# Shaping a minibinder against a cytochrome c domain-containing protein

The binder covers a mostly helical surface of a cytochrome c domain-containing protein from Acidobacteriota, where an aromatic patch lies beside a stretch rich in aspartates. Every structure and effect described here is a computed prediction, and none has been measured.

Target sequence: MQFARVLILILVFLESAGAQTAQRGGTSAPAPQRGGAPAPARGGAASSGRVYANLGQLMKGILYPNSNVIFAAQNQNPAEVKPAQDPATATDPLASTYGKWEAVENSALALSEAASLLLVPGRRCANGRPVPLQNPDWPKFVQGLREAGMTVYKAAQSKDQDKIIDAADVLTTACANCHDKYREKTNLADRCQ

Starting binder, 63 residues: QKYSLKDLVELGVMTPEEAERQSRRFKRKSSSSSSSSGSIMFKFPEDGRFYAFDFSTGEIKRI

Co-folded model of the target and the binder:
């Protein structure tokens, strides 16, 4: 019994050393698409994926925490943030293992990457209504968020707090464009949040 | 209703040092003849919501 378990562990390590063959399957990128053939405009352009969260949960779980890091950088220079006493367990990203300006860069990228989640078919608002993906301004607002995240990312790379403050204003505008249209409706039943 | 940076400090949403920095930043931007109005994000104490203060209008808006 003990020898069989040890042999399995050894084989797993040996297979990891030869894993470059297994990586071939995960990198199925046929060169033929490099030939410039017109790509279909459907299916692959929409974010495909299984929905697990409603819109409100995405806002609270992903967009809010990452925006909070960026807005905190307006108030305190990230370079001057003291690391937590135990950075590996810190709950403040600015004081964590990947802290300071790196936390701001990663938070900006998280916003840009997470923007695609707002385009996944089948997502619902917190009140159970479908996210209105068919409205032409929805994907425009989502693209605005993605671009705002990249603007903040570039500002964070400069390590200049004044540039982060200017970029955070761009992010604020992107958030407000969507929130004003879909969250701030007078009739609560019409809100998508 | 219109607010000033002094009001924001009194409300506890901004330190005097932050307000002074933002005042200098806004003055630099407004002295550029092509600059648009700016805003700054803040939170009220014990409120996790984001708010924007618009320097040109003095208005506060939830984001």
């Amino acid at each position: 019994m003990q020898f069989a378990r040890v042999l399995i562990l050894i084989l797993v390590f040996l297979e990891s050393a030869g894993a470059q063959t297994a990586q071939r399957g995960g990198t199925s990128a046929p060169a033929p698409q490099r030939g410039g053939a017109p790509a279909p405009a459907r299916g692959g352009a929409a974010s495909s994926g299984r929905v697990y969260a409603n819109l409100g949960q995405l806002m609270k779980g992903i967009l809010y925490p990452n925006s909070n890091v960026i807005f905190a950088a307006q108030n305190q220079n990230p370079a001057e943030v003291k690391p937590a006493q135990d950075p590996a367990t810190a709950t403040d990203p600015l004081a964590s293992t990947y802290g300071k300006w790196e936390a701001v860069e990663n938070s900006a990228l998280a916003l840009s990457e997470a923007a695609s989640l707002l385009l996944v078919p089948g997502r619902r608002c917190a009140n159970g209504r479908p996210v209105p993906l068919q409205n032409p301004d929805w994907p425009k607002f989502v693209q605005g968020l993605r671009e705002a995240g990249m603007t903040v990312y570039k500002a964070a790379q400069s390590k200049d707090q004044d540039k982060i403050i200017d970029a955070a204003d761009v992010l604020t505008t992107a958030c407000a464009n969507c929130h004003d249209k879909y969250r701030e409706k007078t009739n609560l039943a019409d809100r998508c949040q | 209703q219109k607010y000033s940076l002094k009001d924001l400090v009194e409300l506890g949403v901004m330190t005097p040092e932050e307000a002074e920095r933002q005042s200098r930043r806004f003055k630099r931007k407004s002295s550029s003849s092509s600059s648009s109005s700016g805003s700054i994000m803040f939170k009220f104490p014990e409120d996790g919501r984001f708010y924007a203060f618009d320097f040109s209008t003095g208005e506060i808006k939830r984001i």

Each trial mutates the parent sequence, meaning the best binder so far, and only improvements carry forward.

## The binder's strands and second helix

Do Ser23 to Ala, Met41 to Ser, Lys43 to Tyr and Phe50 to Lys reduce affinity? Ser23 has no steady contact, but the others cover the target's aromatic patch around Tyr64, Asn68 and Phe71.

Yes, predicted affinity falls sharply, and no reliable pose emerges. Putting polar side chains in place of methionine and phenylalanine probably removes the patch's hydrophobic partners.

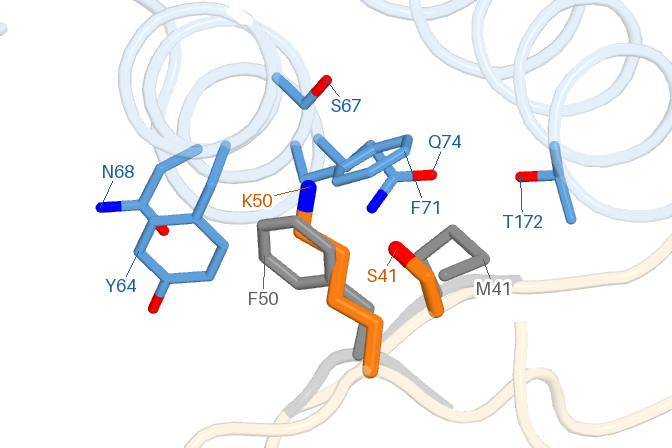
Phe50 to Lys and Met41 to Ser, overlaid on the parent pose near target Tyr64 and Phe71, with old side chains gray, new ones orange and target residues blue. Dashes in these pictures mark polar contacts in a single prediction; the text follows the consensus of the predictions, so the two can differ.

Would Glu18 to Tyr, Lys43 to Ile, Arg62 to Trp and Ile63 to Glu hurt binding? On the target, Glu18 touches Asn75, Lys43 bonds to Tyr64 and Asn68, Arg62 meets Arg183, and Ile63 rests against Thr172.

Yes, they are predicted to hurt badly. The binder cannot be placed with confidence, so contacts cannot single out a cause.

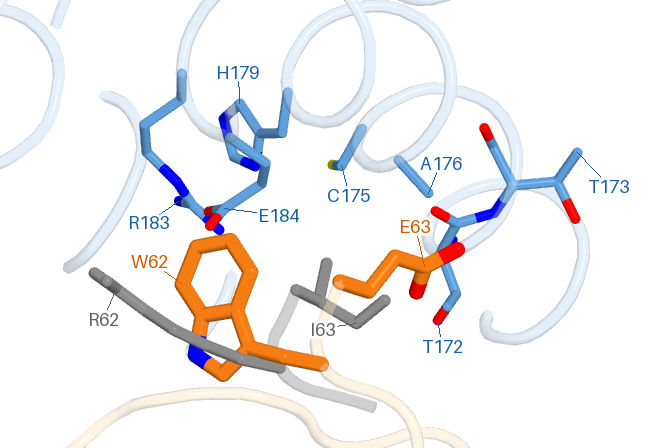
Ile63 to Glu and Arg62 to Trp, overlaid on the parent pose near target Thr172 and Arg183.

Do Glu18 to His, Gln22 to Leu, Ile40 to Val and Ile63 to Val affect binding? The original residues meet target Asn75, Ile165 (faintly), Gln74 and Thr172, respectively.

They seem to: modelled binding weakens. His18 hydrogen-bonds to target Asn75, but Val40 only grazes Gln74, and Val63 trades Thr172 for Cys175. Shortening the isoleucines may cost more than the new bonds repay.

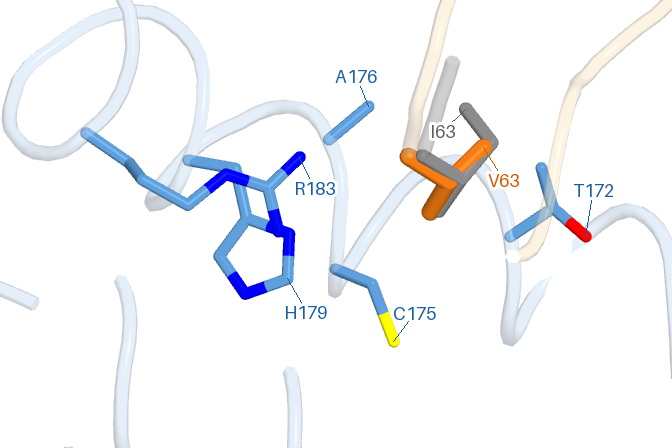
Ile63 to Val near target Thr172, Cys175 and His179.

Is the binder tighter or looser with Glu18 to Thr, Ile40 to Val, Lys43 to Val and Arg62 to Glu? These positions contact target Asn75, Gln74, the Tyr64 and Asn68 pair, and Arg183, respectively.

Looser, by prediction. Thr18 bonds to the backbone of target Asn75, while the other three hardly reach their partners. Lost packing and hydrogen bonds may outweigh relief of the repulsion between the two arginines.

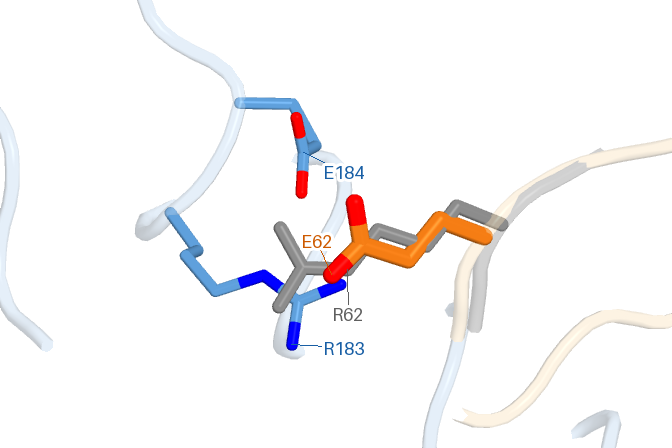
Arg62 to Glu beside target Arg183 and Glu184.

## The target's acidic stretch and aromatic patch

Do Arg25 to Gln and Arg28 to Tyr reduce affinity? These arginines form salt bridges with target Asp166 and Asp162, respectively.

Yes, computed affinity decreases. Gln25 hydrogen-bonds to both aspartates, but Tyr28 finds no lasting partner. Removing two positive charges probably suits this acidic surface poorly.

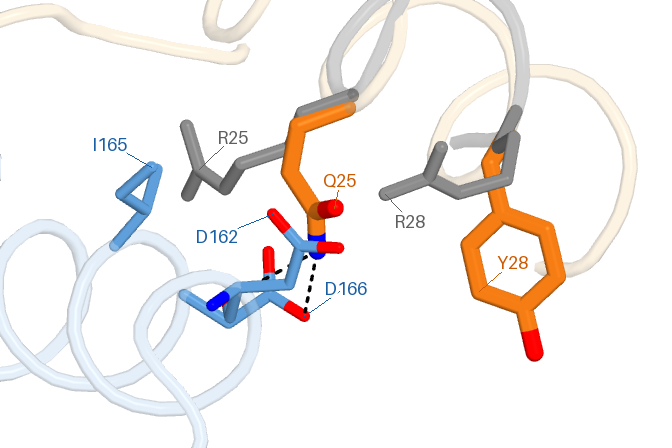
Arg25 to Gln and Arg28 to Tyr near target Asp162 and Asp166, with the parent overlaid on the new pose.

Would Arg25 to Asn and Met41 to Ala hurt binding? Arg25 contacts target Ile165 and Asp166, while Met41 lies against Phe71 and Thr172.

No, they are actually expected to help, and both enter the parent sequence. Asn25 still touches target Ile165, and binder Arg28 takes over the bridge to Asp166. Ala41 retains its contact with target Phe71 and its backbone bond to Gln74. A small side chain may let the strand settle better, though neither mutation is tested alone.

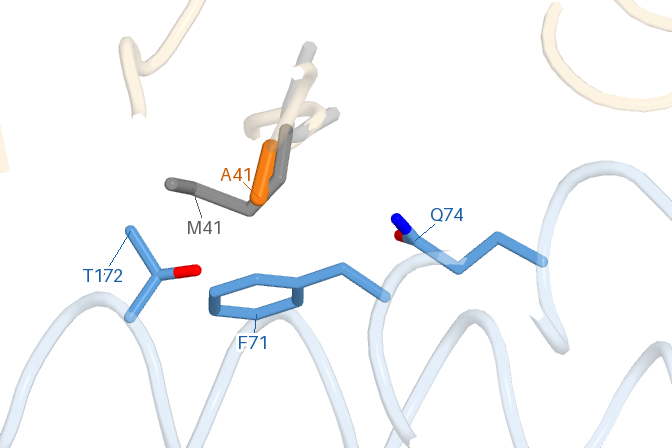
Met41 to Ala near target Phe71, Gln74 and Thr172.

Does Lys43 to Gln affect binding? The lysine now hydrogen-bonds to target Asn68.

It seems to: predicted binding weakens greatly. Gln43 bonds to target Tyr64 instead, suggesting that this cannot replace the Asn68 bond or lysine's charge.

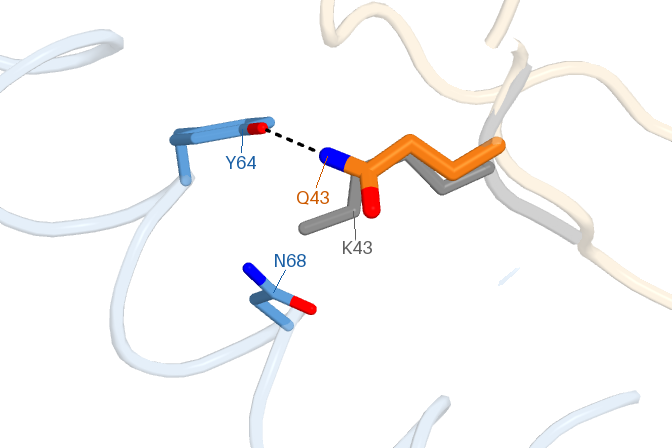
Lys43 to Gln beside target Tyr64 and Asn68.

Relative to the parent sequence, is a variant with Asn25 to Arg and Phe50 to Trp tighter or looser? Asn25 touches target Ile165, and Phe50 nestles among Tyr64, Asn68 and Phe71.

Looser, in the model. Arg25 reclaims target Asp166 from binder Arg28, and Trp50 keeps the ring contacts while adding a hydrogen bond to target Asn68. These contacts do not explain the loss.

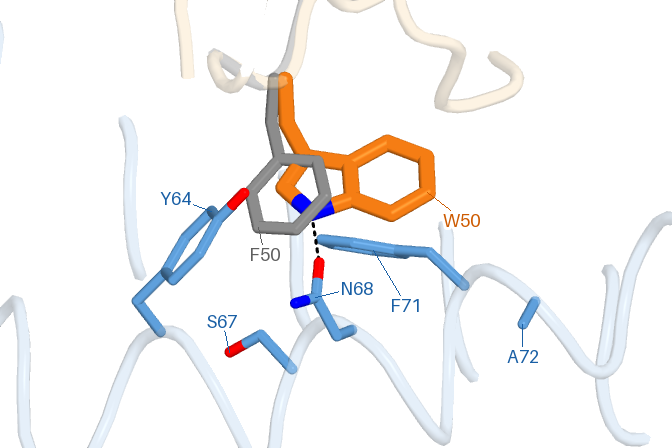
Phe50 to Trp among target Tyr64, Asn68 and Phe71.

## The binder's sheet and adjoining loops

Does Ile63 to Phe reduce affinity? This terminal isoleucine rests on target Thr172, with its backbone bonded to Arg183.

Yes, predicted affinity drops steeply, leaving no dependable pose. The rigid ring is probably too bulky for this site.

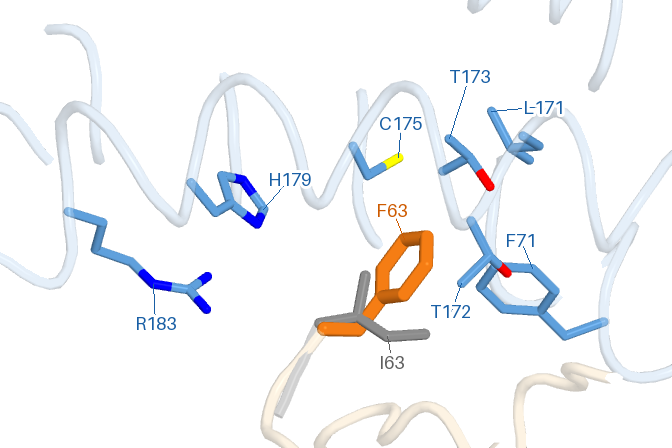
Ile63 to Phe, overlaid on the parent pose near target Phe71, Thr172 and Arg183.

Would Gly38 to Met and Phe50 to Trp hurt binding? Gly38 skims target Asp169, and Phe50 sits on the aromatic patch.

Yes, they are predicted to hurt considerably. Met38 makes only glancing contacts, and Trp50 again bonds to target Asn68. Tryptophan now appears in two losses, so its larger ring may fit poorly.

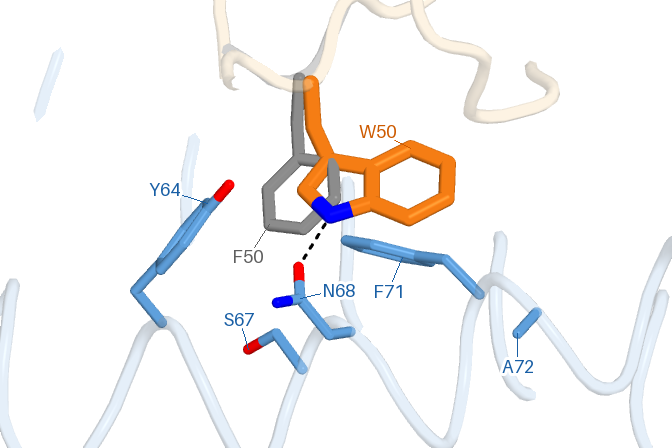
Phe50 to Trp near target Tyr64, Ser67, Asn68 and Phe71.

Do Gly48 to Trp and Arg62 to Trp affect binding? The backbone of Gly48 bonds to target Tyr64, and Arg62 lies against Arg183.

They seem to: computed binding is far weaker. Trp62 contacts target Arg183 and Glu184, but the pose shifts, breaking binder Ser39's backbone bond to target Asp169 and binder Lys43's bond to target Asn68. The added bulk may displace the sheet.

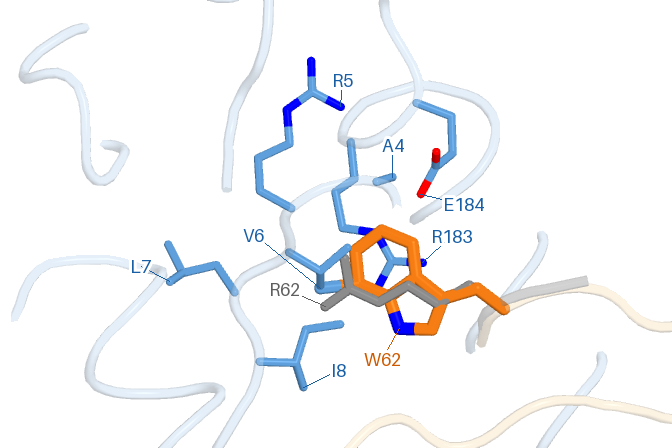
Arg62 to Trp near target Arg5, Ile8, Arg183 and Glu184.

Is the binder tighter or looser with Ser39 to Lys and Ala41 to Phe? Ser39 bonds to target Asp169 through both backbone and side chain, while Ala41 touches Phe71.

Much looser, by prediction. Phe41 adds packing against target Ala168 and Thr172, but Lys39 scarcely meets Asp169. Opposite charge may be no substitute for serine's close hydrogen bonds, and the new ring could also crowd the strand.

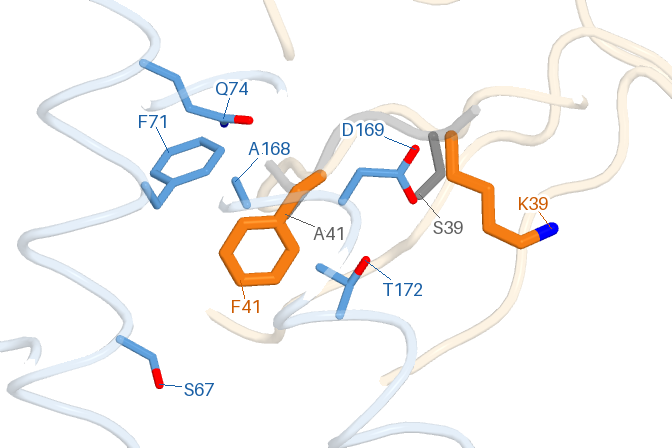
Ala41 to Phe and Ser39 to Lys near target Phe71, Asp169 and Thr172.

## The binder's second helix and the following loop

Do Glu18 to Gln and Gly38 to Gln reduce affinity? Glu18 leans on target Asn75, and Gly38 brushes Asp169.

No, modelled affinity seems steady, and the parent sequence stays. Gln18 adds a bond to the backbone of target Asn75, while Gln38 remains peripheral.

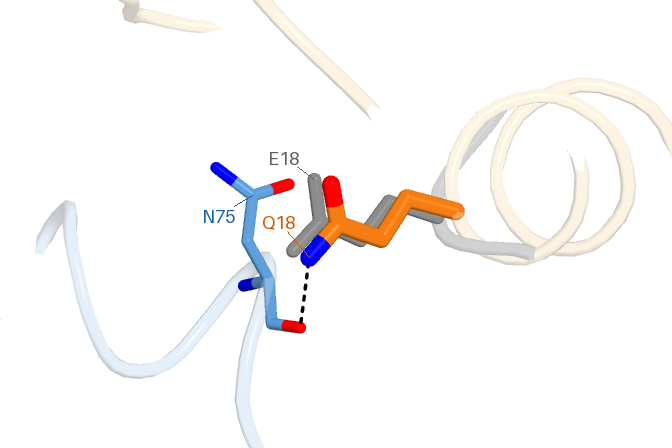
Glu18 to Gln beside target Asn75.

Would Glu18 to Gln, Gln22 to His, Asn25 to Arg and Gly38 to Met hurt binding? Glu18 touches target Asn75, Gln22 and Asn25 share Ile165, and Gly38 lies near Asp169.

No, they are predicted to help, and all four carry forward. His22 hydrogen-bonds to target Asn75, and Arg25 bridges both Asp162 and Asp166, although binder Arg28 and Lys29 each lose a salt bridge. The new polar links plausibly contribute, but no mutation is isolated. Arg25 and Met38 each accompany Trp50 in earlier losses, which strengthens the suspicion against tryptophan.

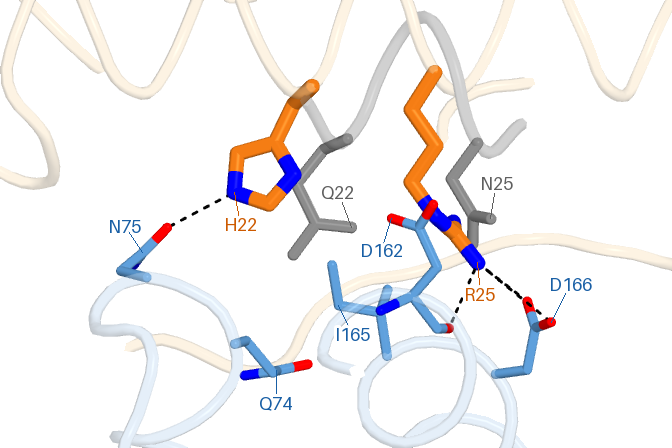
Asn25 to Arg and Gln22 to His near target Asn75, Asp162 and Asp166.

## The binder's strands and C-terminus

Do Lys29 to His, Ala41 to Leu, Phe50 to Leu and Ile63 to Val affect binding? Lys29 pairs with target Asp166, and the other three all touch Phe71.

They seem to: predicted binding weakens drastically, with no trustworthy pose. Reshaping the packing around target Phe71 while giving up a charge is probably too disruptive.

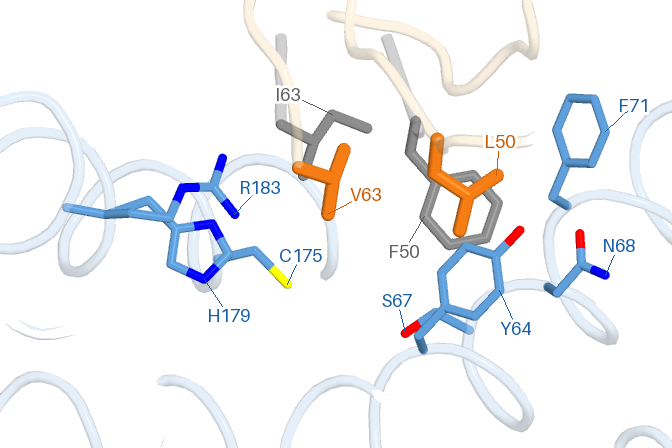
Phe50 to Leu and Ile63 to Val, overlaid on the parent pose near target Tyr64, Phe71 and Cys175.

Is the Phe44 to Asn variant tighter or looser than the parent sequence? Phe44 has no consistent contact with the target.

Tighter, in the model, and the mutation is kept. Asn44 and binder Leu11 now touch target Phe13, while binder Tyr3 meets target Ile8 and Val12. The smaller side chain may make room for the target's hydrophobic N-terminal helix.

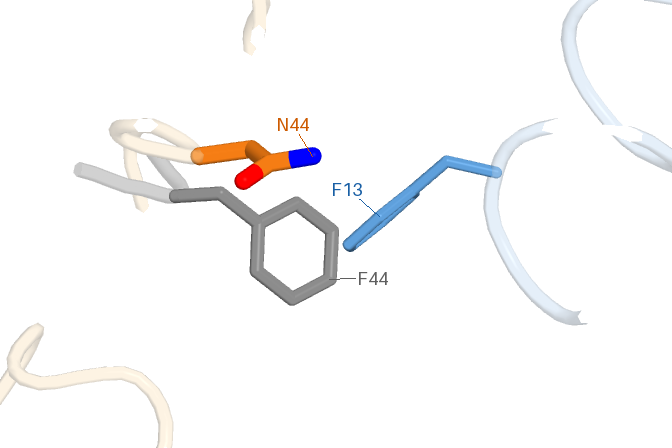
Phe44 to Asn beside target Phe13, with the parent overlaid on the new pose.

Do Arg21 to Glu, Met38 to Val, Ile40 to Trp and Ile63 to Gln reduce affinity? The first three only graze the target, whereas Ile63 fits against its Phe71 and Thr172.

Yes, computed affinity falls heavily, and the pose becomes uncertain. Losing isoleucine's hydrophobic fit is one plausible cause, and adding negative charge near the acidic stretch is another.

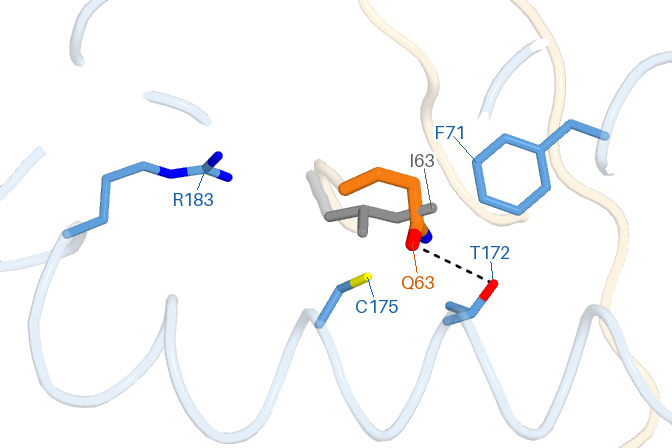
Ile63 to Gln, overlaid on the parent pose near target Phe71, Thr172 and Arg183.

## The whole interface

The best design is predicted to bind far better than the start. It carries Gln18, His22, Met38, Ala41 and Asn44, with Arg25 restored.

Final binder: QKYSLKDLVELGVMTPEQAERHSRRFKRKSSSSSSSSMSIAFKNPEDGRFYAFDFSTGEIKRI

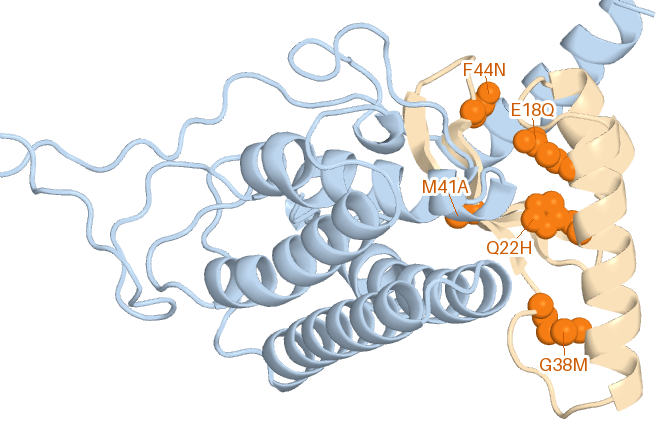
The final complex, with the target pale blue, the binder pale orange and side chains that differ from the start as orange spheres.

The predictions favor a binder that covers the target's aromatic patch with phenylalanine at 50, a small alanine at 41 and isoleucine at 63, while Lys43 bonds to target Asn68. Along the acidic stretch, they favor positive side chains at 25, 28 and 29, and serine at 39 for target Asp169. Hydrogen-bonding residues at 18 and 22 suit target Asn75, and asparagine at 44 appears to accommodate target Phe13.

They argue most directly against glutamine at 43 and phenylalanine at 44 or 63. Combined mutations also caution against tryptophan at 50, added bulk at 39, 41, 48 and 62, and stripping positive charge from the second helix, even where such changes add contacts.